The target is an antibiotic biosynthesis monooxygenase from Actinomycetes.

Target sequence: MIVRLWRAAVLTGQELEYDAFARDVSQPMFEQQEGFRGVMFSRSGERCLVITLWADQASLETLAASPRYHETVKRISALIQPETTTEVYEVQGGNLTGTSRTG

Starting nanobody, numbered sequentially along its chain: EVQLVESGGGLVQPGGSLTLSCAASGFTFSSSLMAWYRQAPGKKRELVAYIFDPSFTRYMDSVKGRFTISRDNAKNSVYLQMNSLRAEDTAVYYCAKVSPIYFSAYGEYIDYWGQGTLVTVSS

The two are predicted to dock like this:
């Protein structure tokens, strides 16, 4: 299993629009991807951390080739600073409990 | 085989201008995210600008308003117009094909770099 950490800074005054985009656009896009295992959208003020979990490296490569993902990235770029970072790790162990959004 | 060939670097005085070019081959250029990075002596490579398509470009704050990225899909080429050059812009400039999944400000996961073109801004 693969974990991807994505960090960015939301443009000042765009925080609510970013949160709505994450909920209404990014999350459904990830959920339709083969090999998707989970997402967490988190912020500390303007600093964003998005954690995604994937079955394997091939799942990430399939996401990278996805037209829907490319369009999502292009749209979110208008809400964030251009400086982003990505880290990718192989999961060595652990678990998560409670995967539902209170729904 | 992916190939990226940068050109257009040189010596220029502060306040001067240069246009960098990157000729690309070995991949579907028109659907690729393309970026310029630079590396000053003793420093990490850093993002300068990137382009998804002709209508969507992004710039680091240090170059915004002075540099313009563009692409010509018919020529498989990416350009960087650099105006109002400063000594701090002195670096080797690299063209890169970037995956949106592995895109990062420092280019840690980029598999394909050009040879680079040196820009020296000096009086």
């Amino acid at each position: 299993m693969i974990v991807r950490l994505w960090r960015a800074a939301v443009l000042t005054g765009q925080e609510l629009e970013y949160d709505a985009f994450a909920r209404d656009v990014s999350q459904p896009m990830f959920e339709q991807q083969e090999g998707f295992r989970g997402v967490m959208f988190s912020r500390s003020g303007e600093r964003c951390l998005v954690i995604t979990l994937w079955a394997d490296q091939a799942s990430l490569e399939t996401l990278a080739a996805s037209p829907r993902y490319h369009e999502t990235v292009k749209r979110i770029s208008a809400l964030i600073q251009p400086e982003t970072t990505t880290e990718v790790y192989e999961v060595q162990g652990g678990n998560l409990t409670g995967t539902s959004r209170t729904g | 085989e992916v190939q990226l060939v940068e050109s257009g670097g040189g010596l220029v005085q502060p306040g001067g201008s240069l246009t960098l070019s990157c000729a690309a081959s070995g991949f579907t250029f028109s659907s690729s995210l393309m970026a310029w990075y630079r590396q000053a002596p003793g420093k990490k490579r850093e993002l300068v600008a990137y382009i998804f398509d002709p209508s969507f470009t992004r710039y680091m704050d240090s170059v915004k308003g002075r540099f313009t990225i563009s692409r010509d899909n018919a020529k498989n080429s990416v350009y960087l117009q650099m105006n109002s050059l400063r000594a701090e812009d002195t670096a080797v400039y690299y063209c890169a094909k970037v995956s949106p999944i592995y895109f990062s400000a420092y280019g840690e996961y980029i598999d394909y770099w050009g040879q680079g073109t040196l820009v020296t801004v000096s009086s």

All structures and binding effects here come from computation, not measurement.

## Variant 1: R58V

With R58V in place in CDR2, the binder is predicted to underperform the starting design. The swap trades a long, positive side chain for a short, nonpolar one. Neither design has a reliable pose, so contacts cannot explain the drop, and the start remains the best design so far.

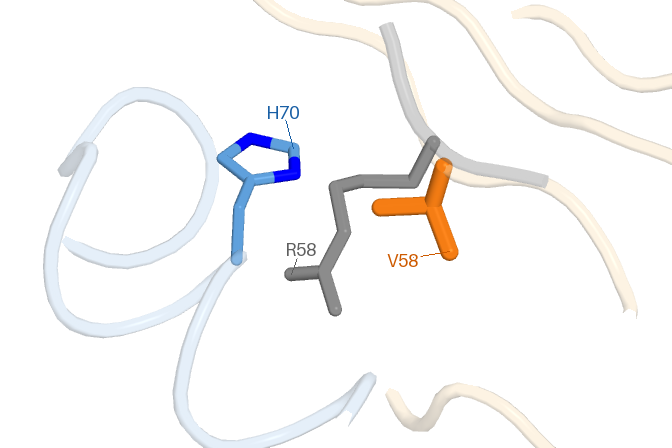
R58V near target H70, with the binders overlaid, the old side chain gray, the new one orange and target residues blue. Dashes in these pictures mark polar contacts in a single prediction; a bond that most other predictions lack is treated as absent in the text.

## Variant 2: F52Q/D53T/Y59R

F52Q/D53T/Y59R on the binder sends predicted binding down from the start. CDR2 loses two aromatic rings and a negative charge, and gains a positive one. The binder's placement is still uncertain, and no single swap can be blamed.

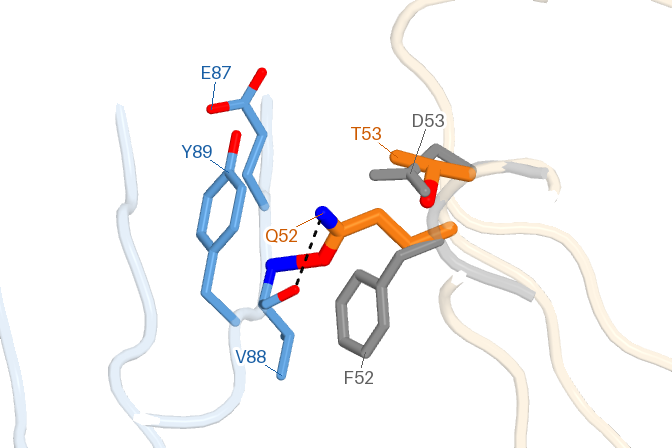
F52Q and D53T in overlay, near target E87, V88 and Y89.

## Variant 3: F56N/R58N/P100L

With F56N/R58N/P100L, this binder is expected to grip the target worse than the start. Small amides replace two large CDR2 side chains, and CDR3 loses a rigid proline. There are no dependable contacts to interpret.

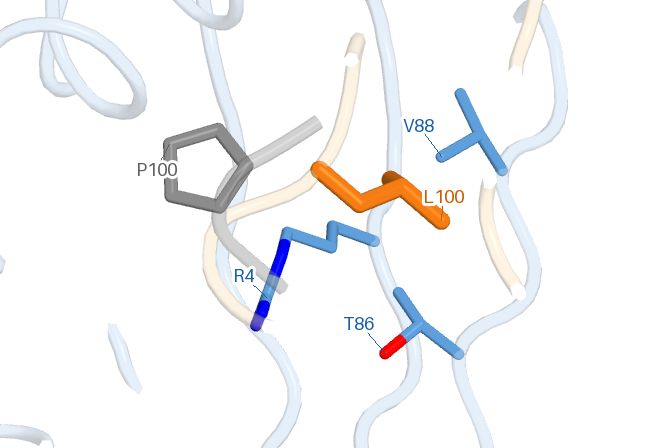
P100L in overlay, near target R4, T86 and V88.

## Variant 4: R58N

When you put R58N alone into the starting binder, modelled affinity falls. Both a polar and a nonpolar replacement fare worse here, which suggests that arginine's length or charge matters, though no clear pose shows how.

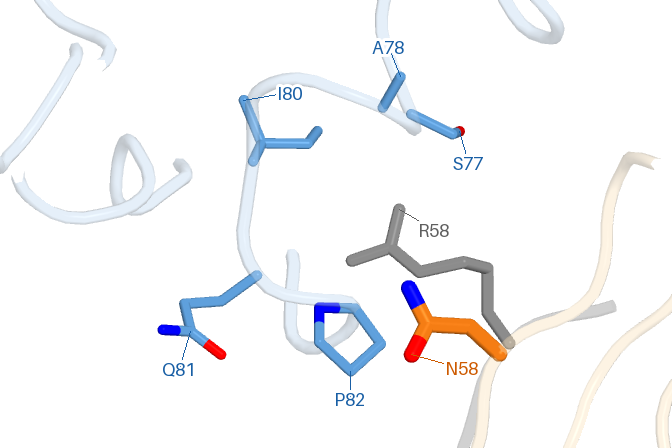
R58N beside target S77, I80 and P82.

## Variant 5: Y102S

With Y102S in place, the binder is computed to underperform the start. Serine keeps a hydroxyl at this CDR3 position but gives up the ring and its reach. The binding mode remains unresolved, so the cause is unclear.

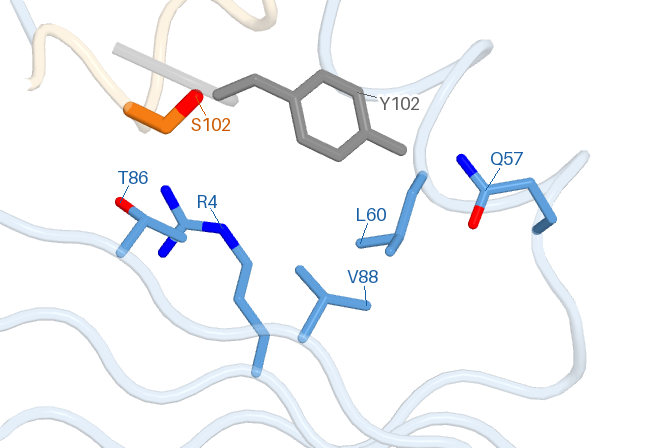
Y102S among target R4, Q57, L60 and V88.

## Variant 6: Y109V

Y109V on the binder lowers predicted binding relative to the start, which stays the best design so far. Valine removes a ring and a hydroxyl from CDR3, but neither model is firm enough to show a lost contact.

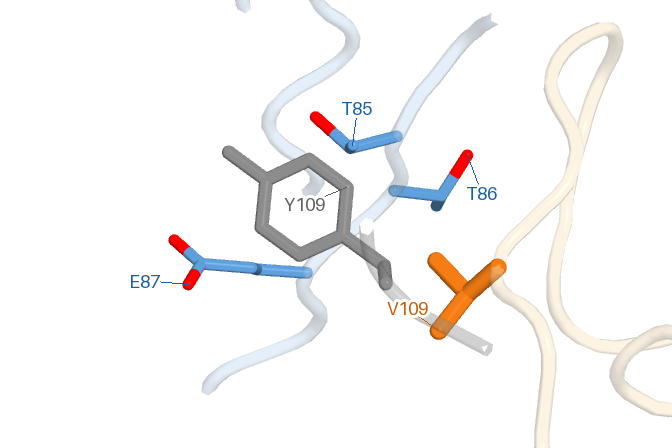
Y109V in overlay, beside target T85, T86 and E87.

## Variant 7: P54D/I101V

With P54D/I101V, this binder is predicted to grip the target far better, and it becomes the best design so far. It also settles into a well-defined pose. In CDR2, D54 lies against target K74 and forms a salt bridge with it. In CDR3, V101 nestles among the target's helical residues L60, L63, A64 and Y69, while its backbone hydrogen-bonds to target R4.

Both swaps make chemical sense: an acid meets a lysine, and a compact nonpolar side chain meets a hydrophobic patch. Because they arrive together, neither can take the credit alone.

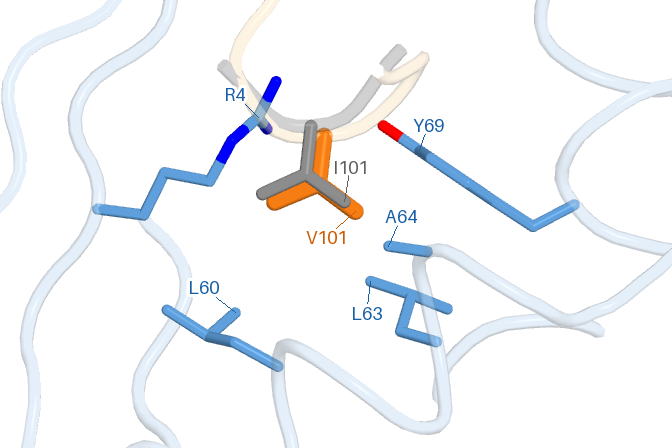
I101V among target R4, L60, L63, A64 and Y69.

## Variant 8: R58N

When you put R58N into the P54D/I101V binder, computed affinity falls sharply, and the swap is dropped. In the best design so far, R58 hydrogen-bonds to the backbone of target S77 and I80 and rests on P82, where a helix gives way to a loop. Arginine suits the exposed carbonyls typical of a helix end. Asparagine is probably too short to reach them, and the variant has no reliable pose.

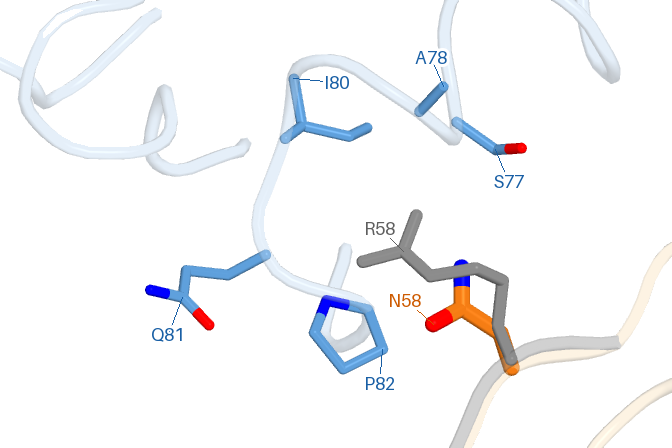
R58N in overlay, near target S77, I80 and P82.

## Variant 9: Y109W

With Y109W in place, the binder is predicted to fall far short of the best design so far. Binder Y109 lies along target strand residues E87 and V88 and hydrogen-bonds to the V88 backbone. With tryptophan, the pose becomes uncertain. Since valine also fared worse, this position seems to need tyrosine's particular shape and hydroxyl.

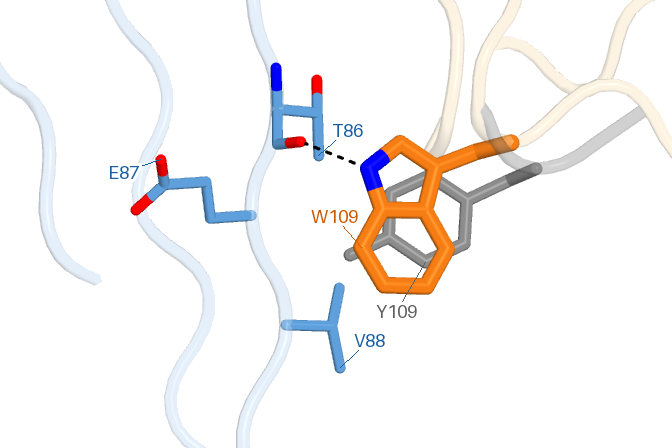
Y109W beside target T86, E87 and V88.

## Variant 10: F52Y/D53N/Y102E

F52Y/D53N/Y102E on the binder takes modelled binding far below the best design so far. Before the swaps, F52 in CDR2 covers target V73 and K74, and its neighbor D53 hydrogen-bonds to target H70. Binder Y102 hydrogen-bonds to target Q57 and E61 and leans on V88. A glutamate there might repel E61, but the variant has no clear pose, and any of the swaps could contribute.

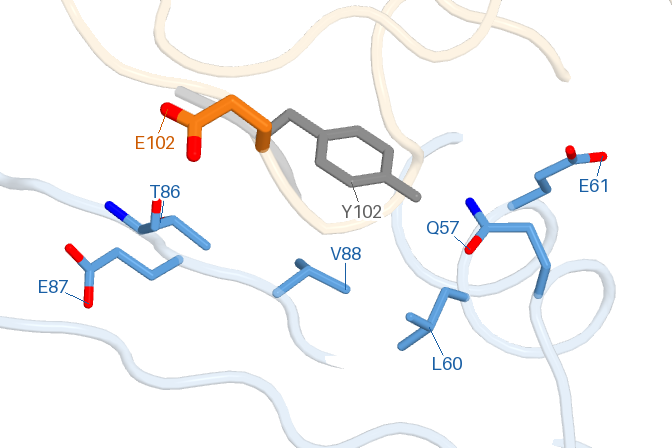
Y102E among target Q57, L60, E61 and V88.

## Variant 11: S99N

With S99N, this binder is expected to grip the target better, and the swap joins P54D/I101V in the best design so far. This CDR3 position only grazes target A64, whether serine or asparagine. Elsewhere, binder A105 loses its packing against target E83, so the contacts do not explain the gain.

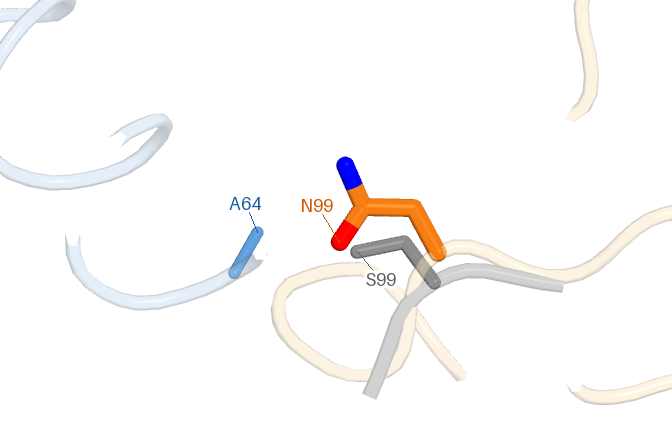
S99N next to target A64.

## Variant 12: Y50F/R58W

When you put Y50F/R58W into CDR2, predicted affinity falls steeply, and neither swap is kept. Binder Y50 only brushes target S77 and P82 beforehand, whereas R58 bonds to the backbone of target S77 and I80. The variant cannot be placed with confidence. Losing arginine is a plausible cause, given the other swaps at 58, but the missing Y50 hydroxyl may matter too.

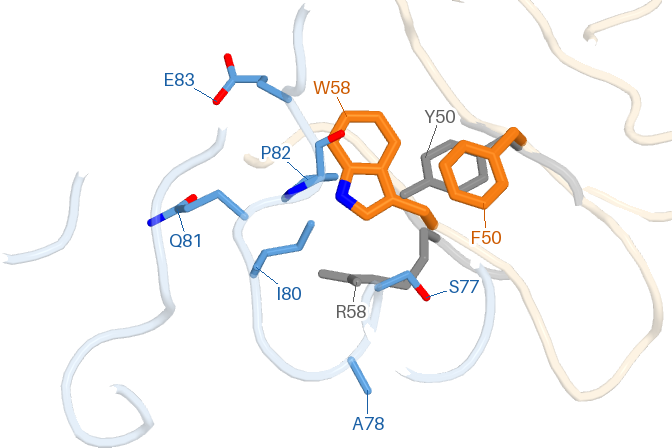
R58W and Y50F in overlay, near target S77, I80, P82 and E83.

## Variant 13: Y59M/P100Q/Y109N

With Y59M/P100Q/Y109N in place, the binder is computed to underperform the best design so far by a wide margin. Y59 in CDR2 makes only glancing contact with target P82, but the CDR3 swaps replace well-engaged residues. Binder P100 sits against target Y69, H70 and V73, with its backbone hydrogen-bonded to Y69, and binder Y109 holds target E87 and V88. Disturbing either site could explain why the pose is no longer defined.

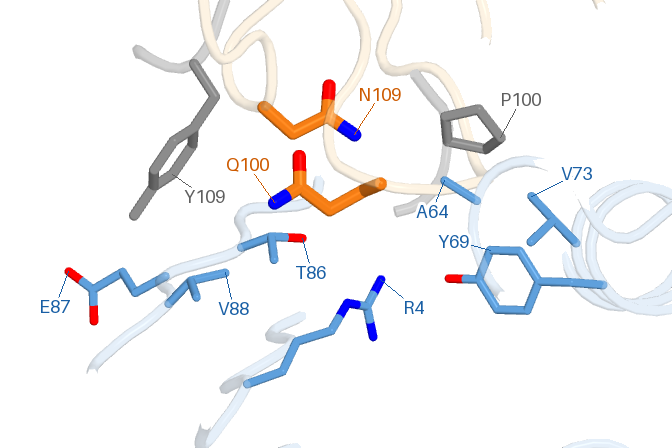
P100Q and Y109N with target Y69, V73, E87 and V88.

## Variant 14: N99S/P100L/Y109D

N99S/P100L/Y109D on the binder drives predicted binding far below the best design so far. It undoes the favorable swap near target A64, removes the proline facing target Y69, and puts an acid where tyrosine met target E87. Each change could be costly, and no trustworthy pose remains to separate them.

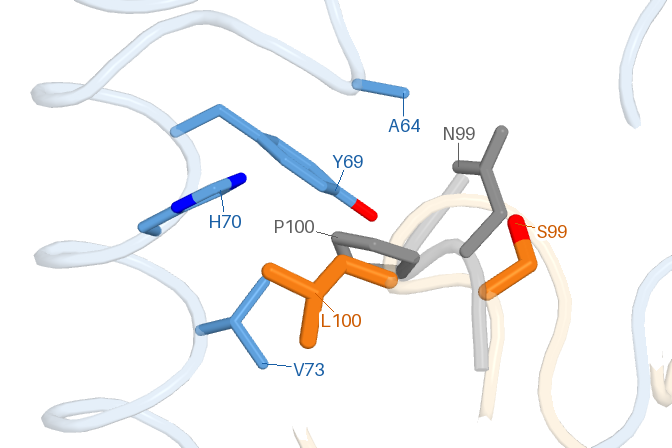
P100L and N99S near target A64, Y69, H70 and V73.

## Variant 15: F56T/T57A/V98P

With F56T/T57A/V98P, this binder is predicted to grip the target better, and all three swaps enter the best design so far. F56 in CDR2 only skims target K74 and S77, and T56 makes no lasting contact. Neither does position 57 in CDR2 or 98 in CDR3, before or after.

The new contacts appear elsewhere: binder Y50 settles onto target P82, and binder A105 regains target E83. The swaps may act through loop shape, perhaps with proline stiffening CDR3, but their effects are not isolated.

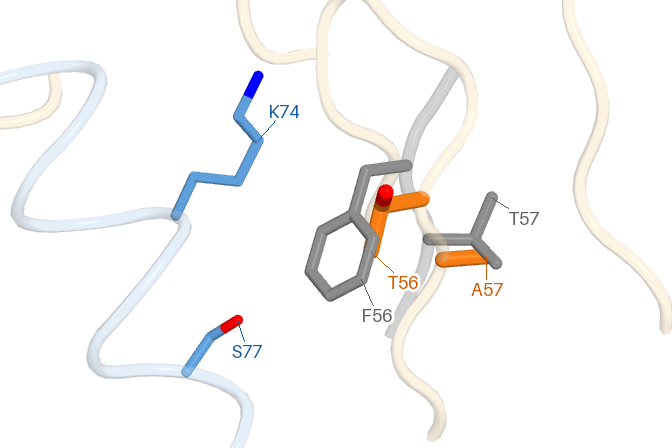
F56T and T57A near target K74 and S77.

## Variant 16: V101Q

When you put V101Q into CDR3, modelled affinity falls far below the best design so far. Glutamine still meets target L60 and A64, but loses L63, Y69 and the hydrogen bond to R4. Binder Y50 loses its bond to target P82, and binder S104 lets go of target T85 and T86, although binder R58 gains contact with target A78. A longer, polar side chain probably fits this hydrophobic patch poorly and shifts the surrounding interface.

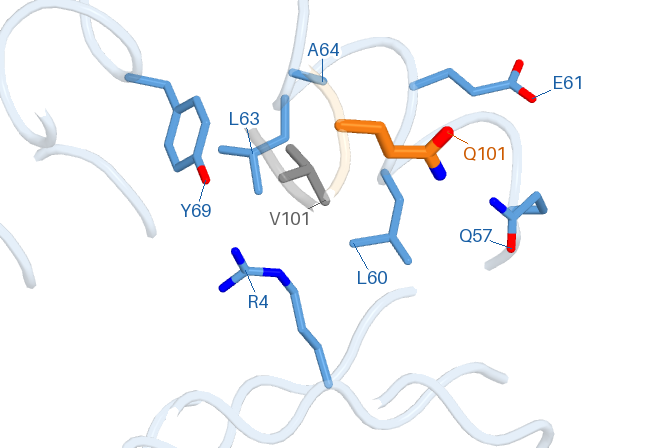
V101Q among target R4, L60, L63, A64 and Y69.

## Variant 17: R58N/E108D/Y109N

With R58N/E108D/Y109N in place, the binder is expected to do far worse than the best design so far. N58 only grazes target S77, giving up arginine's bonds to the S77 and I80 backbone and its contact with P82. In CDR3, D108 loses a marginal contact with target T86, and N109 no longer holds target E87 or V88. Binder Y50 also releases target P82, and binder S104 stops packing against target T85. All three new side chains are shorter, so lost reach is a likely common cause.

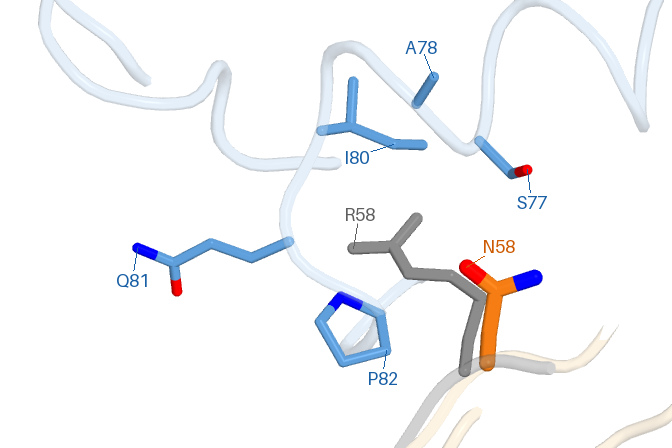
R58N beside target S77, A78, I80 and P82.

## Variant 18: F52L

F52L on the binder brings predicted binding far below the best design so far. The F52 ring in CDR2 spans target helix residues V73, K74 and S77, whereas the leucine variant has no dependable pose. Leucine is also hydrophobic, so the ring's broad, flat face is probably what counts.

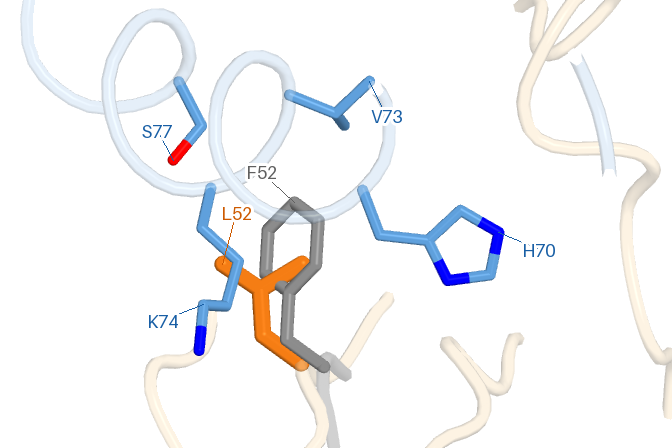
F52L beside target H70, V73, K74 and S77.

## The resulting design

The overall best is variant 15, which carries P54D/F56T/T57A/V98P/S99N/I101V and is predicted to bind far better than the start.

Final sequence: EVQLVESGGGLVQPGGSLTLSCAASGFTFSSSLMAWYRQAPGKKRELVAYIFDDSTARYMDSVKGRFTISRDNAKNSVYLQMNSLRAEDTAVYYCAKPNPVYFSAYGEYIDYWGQGTLVTVSS

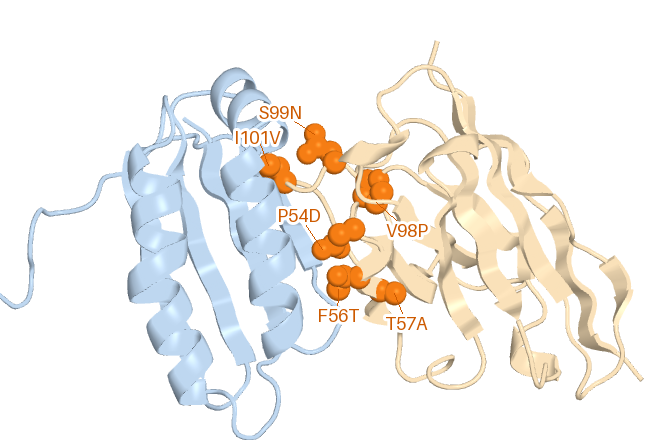
The whole final complex, with the target pale blue, the binder pale orange and side chains that differ from the start as orange spheres.

## What this target wants

In CDR3, the predictions favor a compact, nonpolar valine at 101 against target L60, L63, A64 and Y69. Beside it, they favor proline at 100 on target Y69 and tyrosine at 102 reaching target Q57 and V88, though P100 is never swapped alone. Binder F103, S104 and A105 hydrogen-bond along target T84 to T86, and tyrosine at 109 covers target E87 and bonds to the V88 backbone.

In CDR2, they favor phenylalanine at 52 on the target helix and arginine at 58 reaching the backbone of target S77 and I80. Aspartates at 53 and 54 pair with target K74, though neither is tested separately. Binder Y50 and framework M60 add contacts at the target loop around P82.

The predictions argue against replacing binder R58 or Y109, removing the rings at 52 or 102, or putting a longer polar residue at 101. Positions with little direct contact, such as 56, 57, 98 and 99, appear to leave more room for change.